# Point mutants of a minibinder against a BolA family regulator

The starting design was a 68-residue minibinder, modelled with its third strand paired against a strand of the target, a BolA family transcriptional regulator from Alphaproteobacteria.

Target: MSIADRIREKLLYFNPSDLVVRDESEKHKGHSGWKEGGQTHFHVHIVSDFFSGKSKLQRHRIINELLHDDIKMIHALSLSTKTSDEVGEIE

Starting design: SMKERVKSALGQMRQIAKNLGLGFVANFNDEFVIVIIYDKENGRRDAIVVTAPVEYVGEVLEFVKALQ

A model of the two together, with the target as the first chain:
């Protein structure tokens, strides 16, 4: 099971209406002298009303705690967290 | 030390965000660094929201430099 699949499975906890987990390692490969192998940079886009009333920092901390062991295995995780009311807003 | 390396990298990111007119929030512990760079006019639009193990803070700095 890939790192992306593990992350995706854990994030189902938030009962998201939209969930994308993307390996963005190749996006950085030629720009910074990045090492081969992939699975180093991930982006998560998640829409869940679990995040209603929570600041971006609070949402980030909640997700980081859930994904603690997974984040240790990669170089970076970027996040886009939204509620249903926030869908369509520019990131 | 790792702590000093993280503080130095965060200081550079803060200056870049300032030069671009963007807001900057960061925190770290002995395991992870978190960086949020956002549009001050609309605090709901983020330019970068990233968590990384502290040993990879240099790679986060590279991403922030690319905003320039």
């Amino acid at each position: 099971m890939s790192i992306a699949d593990r992350i995706r499975e854990k994030l189902l906890y938030f009962n998201p209406s939209d969930l994308v987990v993307r390996d963005e390692s190749e996006k950085h490969k030629g720009h910074s002298g990045w090492k081969e192998g992939g699975q180093t940079h991930f982006h998560v886009h998640i829409v869940s009303d679990f995040f209603s009333g929570k600041s971006k920092l609070q949402r980030h901390r909640i997700i980081n705690e859930l994904l603690h062991d997974d984040i240790k295995m990669i170089h970076a995780l970027s996040l886009s967290t939204k509620t249903s009311d926030e869908v369509g807003e520019i990131e | 030390s790792m702590k000093e390396r993280v503080k130095s990298a965060l200081g550079q990111m803060r200056q870049i965000a300032k030069n671009l007119g963007l807001g900057f929030v960061a925190n770290f512990n002995d395991e992870f660094v978190i960086v949020i760079i956002y549009d001050k006019e609309n605090g709901r639009r983020d330019a970068i929201v990233v968590t990384a193990p502290v040993e990879y803070v240099g790679e986060v700095l590279e991403f922030v430099k690319a905003l320039q």

Binder Val49 and Thr51 made backbone hydrogen bonds with target Leu79 and Leu77. Alongside, binder Glu31, Phe32, Ile34 and Ile36 met the target's helical face, while binder Pro53, Tyr56 and Glu59 gathered around target His75.

All structures and outcomes came from computational prediction, not from an assay. Each mutation was made in the baseline, the best binder design so far, and compared with it.

## p.Asn27Asp

Predicted binding was improved by p.Asn27Asp, which entered the baseline. In the first strand, asparagine had no stable partner, whereas aspartate formed a salt bridge with target Arg61. Charge pairing probably explained the gain, though other contacts also appeared, including a salt bridge from binder Arg45 to target Glu91.

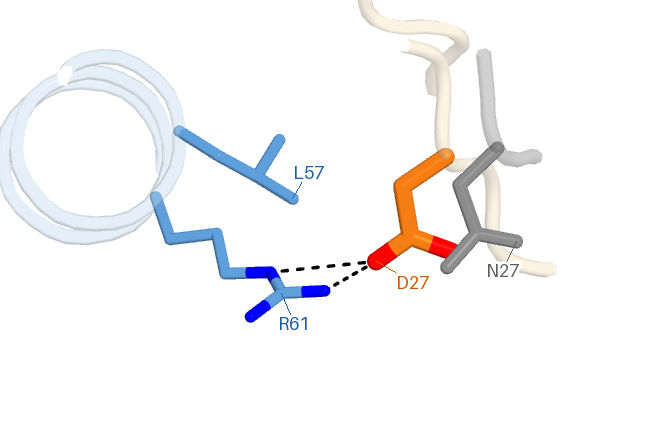
p.Asn27Asp near target Leu57 and Arg61, with the old side chain gray, the new one orange and target residues blue. Dashes in these pictures mark polar contacts in a single prediction; the text follows the consensus of the predictions, so the two can differ.

## p.Tyr56Ser

The loop mutation p.Tyr56Ser was predicted to be severely damaging and was dropped. Tyrosine had both hydrogen-bonded to target His75 and rested against it, a reach that serine probably could not match. The mutant could not be placed reliably, leaving its contacts unknown.

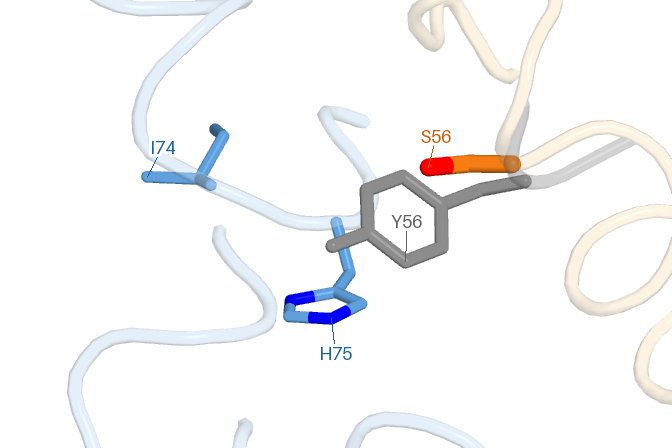
p.Tyr56Ser beside target Ile74 and His75.

## p.Thr51Ile

The p.Thr51Ile mutant scored below the baseline. Isoleucine kept the strand pairing and lay against target His60, Asn64, Ile71 and Leu79, but lacked threonine's hydrogen bonds to His60 and Asn64. Extra nonpolar contact apparently could not replace a hydroxyl between these polar side chains.

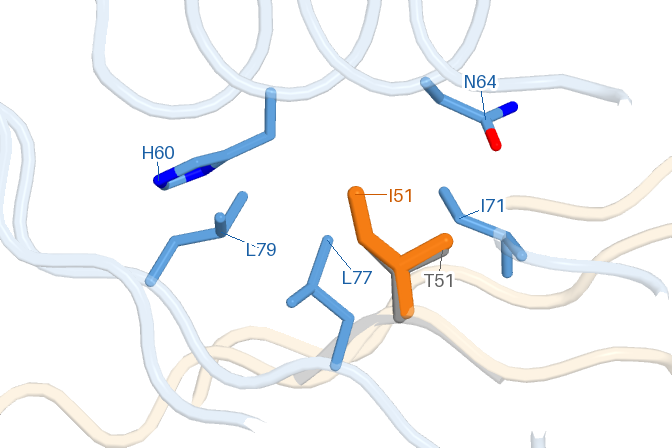
p.Thr51Ile among target His60, Asn64, Ile71, Leu77 and Leu79.

## p.Arg45Lys

Predicted binding was reduced by p.Arg45Lys. The loop arginine had held target Glu91 through a salt bridge and a hydrogen bond to its backbone; lysine only leaned on target Ile90. Positive charge alone seemed insufficient, perhaps because arginine reaches farther and offers more hydrogen-bond donors.

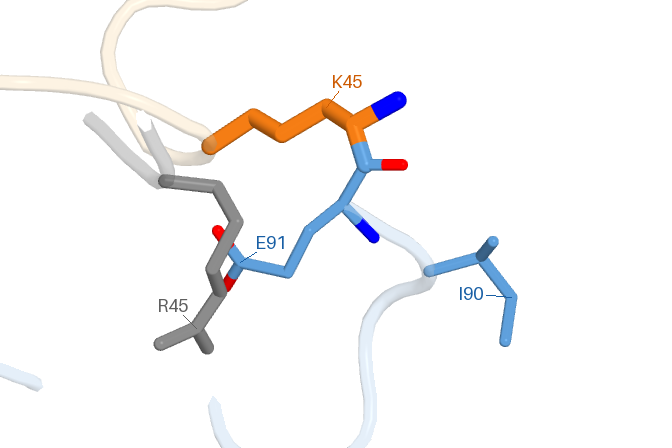
p.Arg45Lys near target Ile90 and Glu91, with the old binder superimposed on the new pose.

## p.Ile34Thr

In the second strand, p.Ile34Thr was predicted to be deleterious. Isoleucine had touched target Leu57 and His60. Threonine added a hydrogen bond to the histidine but gave up the leucine, and binder Ile36 lost contact with target Lys56. Hydrophobic coverage of this helix appeared more valuable than the new bond.

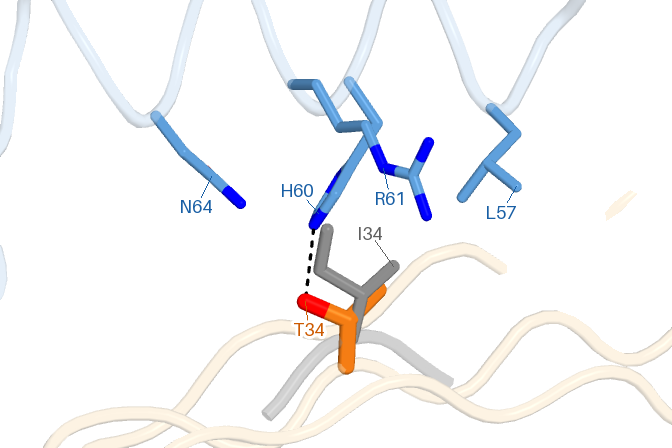
p.Ile34Thr facing target Leu57, His60, Arg61 and Asn64.

## p.Phe63Arg

The p.Phe63Arg mutant scored above the baseline and replaced it. Phenylalanine, in the second helix, had touched target His28 in the starting model but no longer did so consistently. Arginine settled against that histidine, possibly helped by its long, flexible side chain. The salt bridge from binder Arg45 to target Glu91 disappeared, suggesting that it was dispensable.

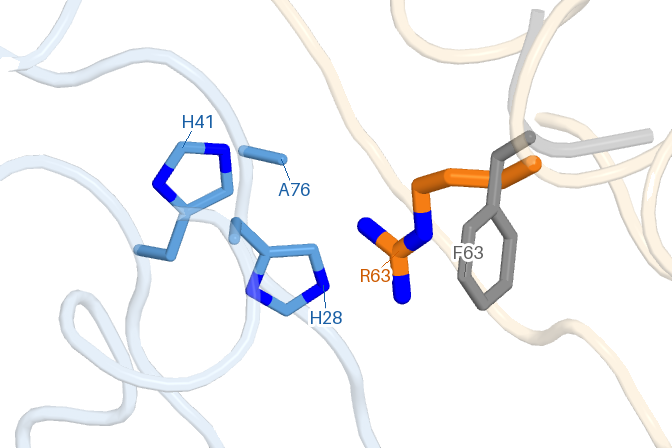
p.Phe63Arg with target His28, His41 and Ala76.

## p.Ile36Trp

The second-strand mutation p.Ile36Trp was predicted to be harmful. Both side chains lay against target Lys56, so the contacts did not explain the decline. The bulky indole may have fitted less comfortably than isoleucine, whose branched shape also suits strands.

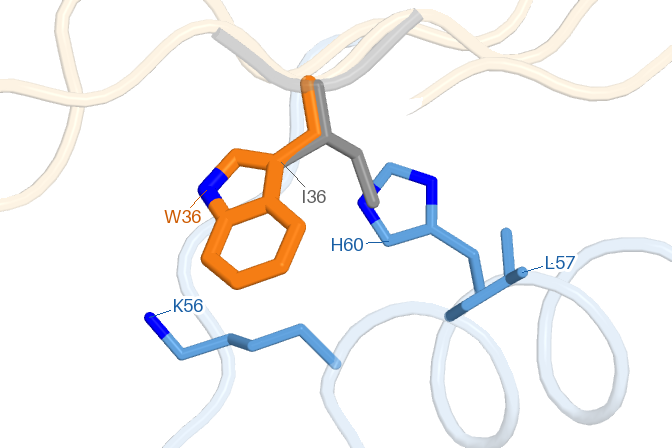
p.Ile36Trp opposite target Lys56, Leu57 and His60.

## p.Arg63Lys

Predicted binding was essentially unchanged by p.Arg63Lys, and arginine stayed. Lysine only grazed target His28, suggesting that arginine's closer contact was not required.

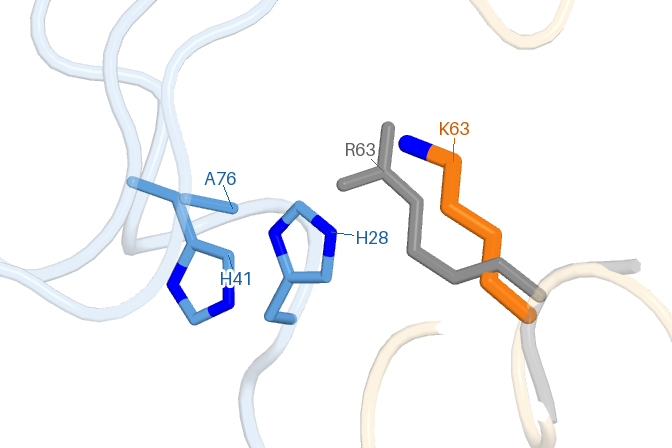
p.Arg63Lys near target His28, His41 and Ala76.

## p.Val49Ala

The third-strand mutation p.Val49Ala was predicted to be strongly advantageous and was carried forward. Alanine gave up valine's packing against target His60 and Leu79 but kept the backbone hydrogen bond to Leu79. In the nearby binder loop, the Gly43 backbone gained a hydrogen bond to target Lys56, and Arg44 came to rest against target Glu86. A smaller side chain may have relieved crowding and let the binder seat better.

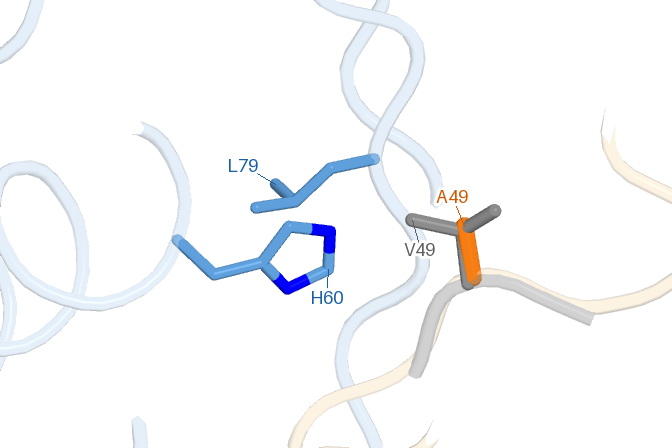
p.Val49Ala beside target His60 and Leu79.

## p.Arg44Asp

The charge reversal p.Arg44Asp was predicted to be neutral and was not retained. Arginine's salt bridge with target Glu86 vanished, and aspartate merely brushed target Lys56, while binder Glu59 gained contact with target Ser32. The loop salt bridge apparently contributed little overall.

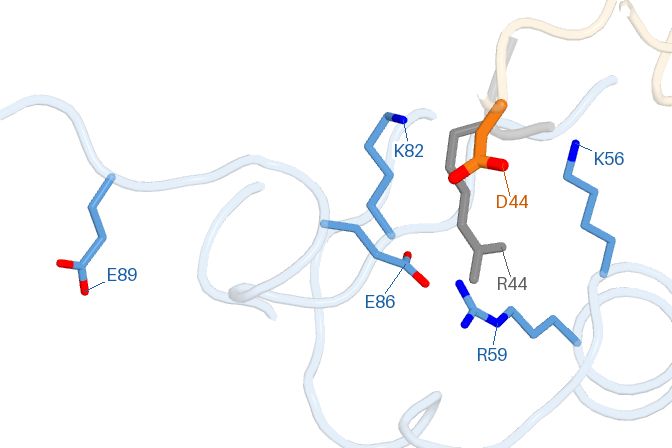
p.Arg44Asp with target Lys56, Arg59, Lys82, Glu86 and Glu89.

## p.Ala49Ser

The p.Ala49Ser mutant scored about level with the baseline, which kept alanine. Serine preserved the backbone bond to target Leu79 and added a hydrogen bond to target His60, although binder Arg44, Arg45 and Val50 lost packing contacts. Small size seemed to matter more here than polarity.

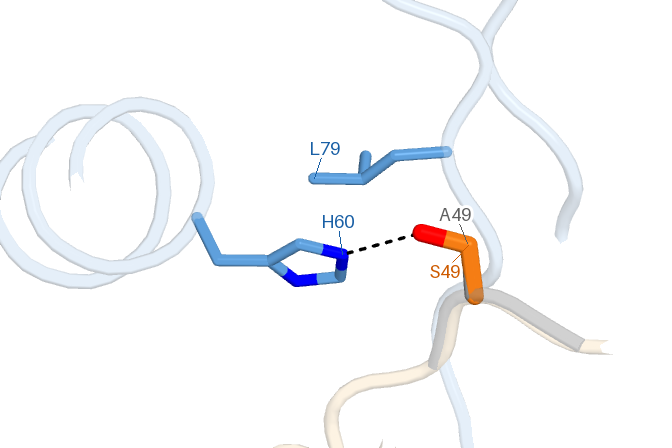
p.Ala49Ser next to target His60 and Leu79.

## p.Ile36Phe

With p.Ile36Phe, predicted binding was reduced. Phenylalanine kept isoleucine's contacts with target Lys56 and His60 and also reached Leu57. However, binder Val25 lost that leucine, and the loop contacts gained with p.Val49Ala disappeared. As with tryptophan, an aromatic ring was probably too bulky for this site.

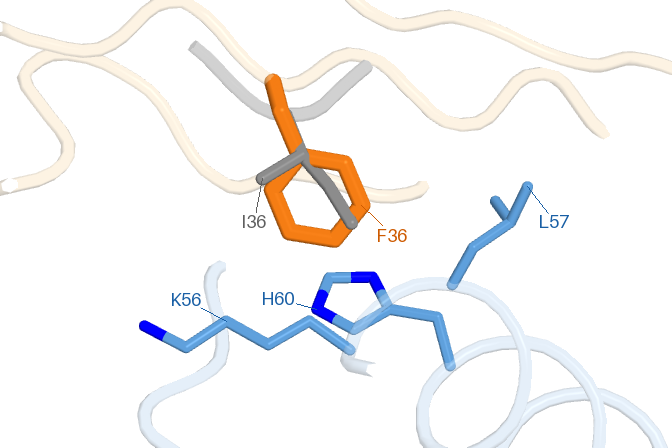
p.Ile36Phe facing target Lys56, Leu57 and His60.

## p.Tyr38Phe

Removing a second-strand hydroxyl through p.Tyr38Phe was predicted to be harmless, and the baseline stood. Tyrosine had scarcely reached target Lys56, and phenylalanine had no lasting contact, consistent with a peripheral position.

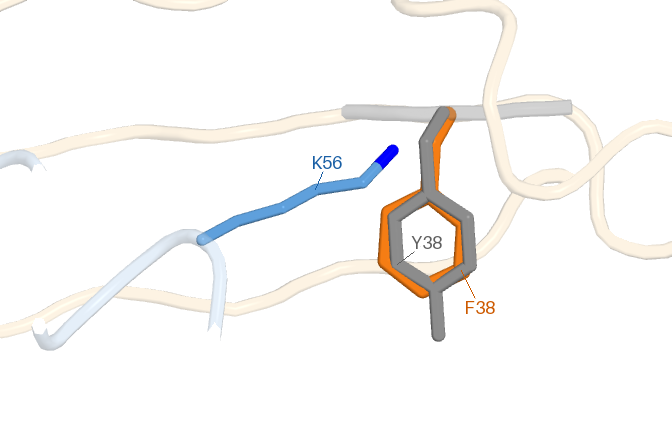
p.Tyr38Phe near target Lys56.

## p.Arg63Glu

The p.Arg63Glu mutation was predicted to be tolerated but was not adopted. Glutamate made only glancing contact with target His28, arginine's packing partner. Since arginine, lysine and glutamate fared alike, the earlier gain may have come from replacing phenylalanine with a flexible polar residue of either charge.

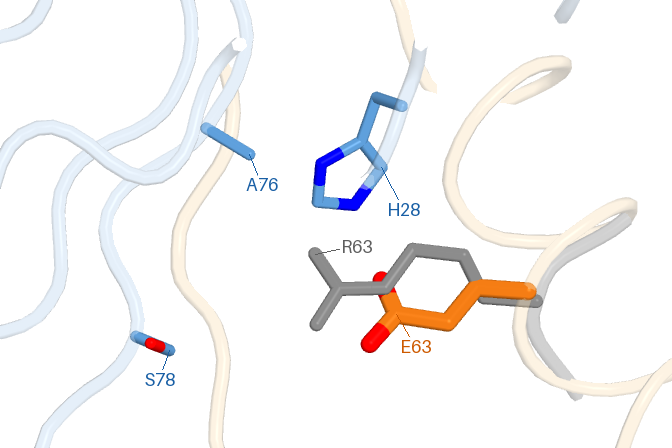
p.Arg63Glu with target His28, Ala76 and Ser78.

## p.Arg44Lys

Predicted binding remained about the same with p.Arg44Lys, so arginine was kept. Lysine traded the salt bridge with target Glu86 for contact with target Glu89. As with aspartate, this suggested that the loop position needed no particular partner.

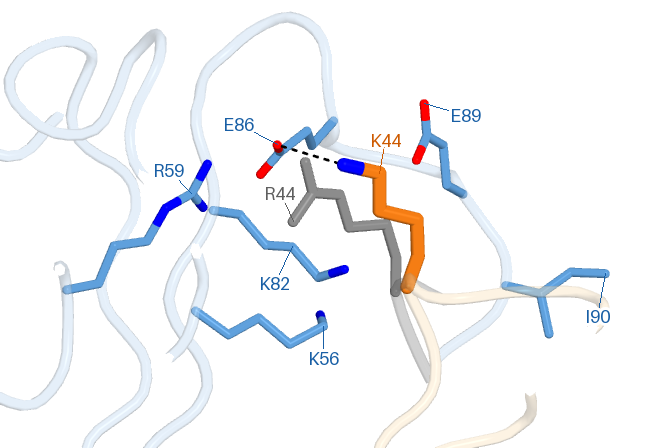
p.Arg44Lys amid target residues including Lys82, Glu86, Glu89 and Ile90.

## p.Val50Phe

The p.Val50Phe mutant scored below the baseline. Both residues rested on target Ser78, and binder Ile34 gained contact with target Arg61, so the contacts offered no clear cause. Valine may simply have suited the paired third strand better.

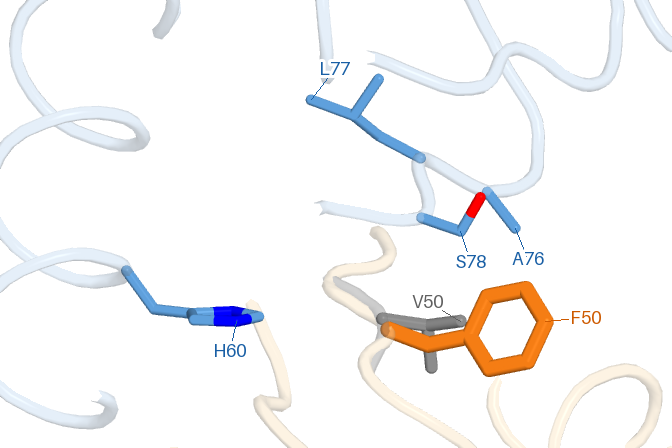
p.Val50Phe alongside target His60, Ala76, Leu77 and Ser78.

## The final design

The best design combined p.Asn27Asp, p.Phe63Arg and p.Val49Ala. It scored far above the start, and its interface was predicted with confidence.

Final design: SMKERVKSALGQMRQIAKNLGLGFVADFNDEFVIVIIYDKENGRRDAIAVTAPVEYVGEVLERVKALQ

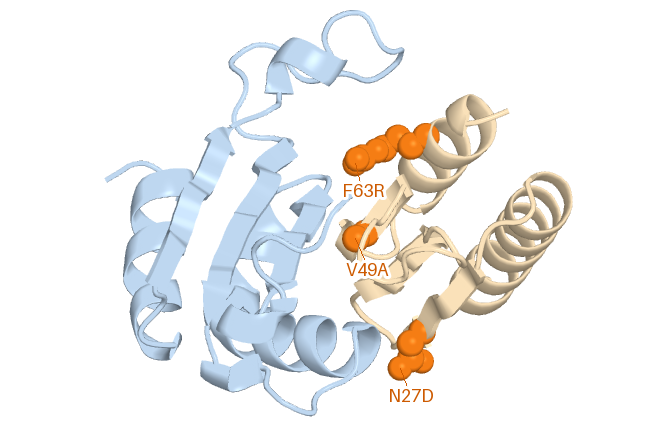
The final complex, with the target pale blue, the binder pale orange and side chains that differ from the start as orange spheres.

## What the target wanted from a binder

The predictions favored a binder strand paired with target Leu77 and Leu79. It worked best with a small residue at binder position 49, valine over phenylalanine at 50, and threonine at 51 to hydrogen-bond with target His60 and Asn64.

Against the target's helical face, they favored aspartate at binder position 27, opposite target Arg61, and isoleucine at binder positions 34 and 36. Binder Glu31 and Phe32 also engaged this face around target His68 and Lys72, but were never varied. Elsewhere, the preferred binder residues were Tyr56 against target His75, arginine at 45 near the target's C-terminus, and a long polar side chain at 63. Binder positions 38 and 44 accepted the replacements tried.

The predictions argued most strongly against shrinking binder Tyr56 to serine. They also disfavored aromatic rings at binder positions 36, 50 and 63, valine at 49, threonine at 34, lysine at 45 and isoleucine at 51. Added contact did not reliably help: the largest predicted gain came from making a side chain smaller.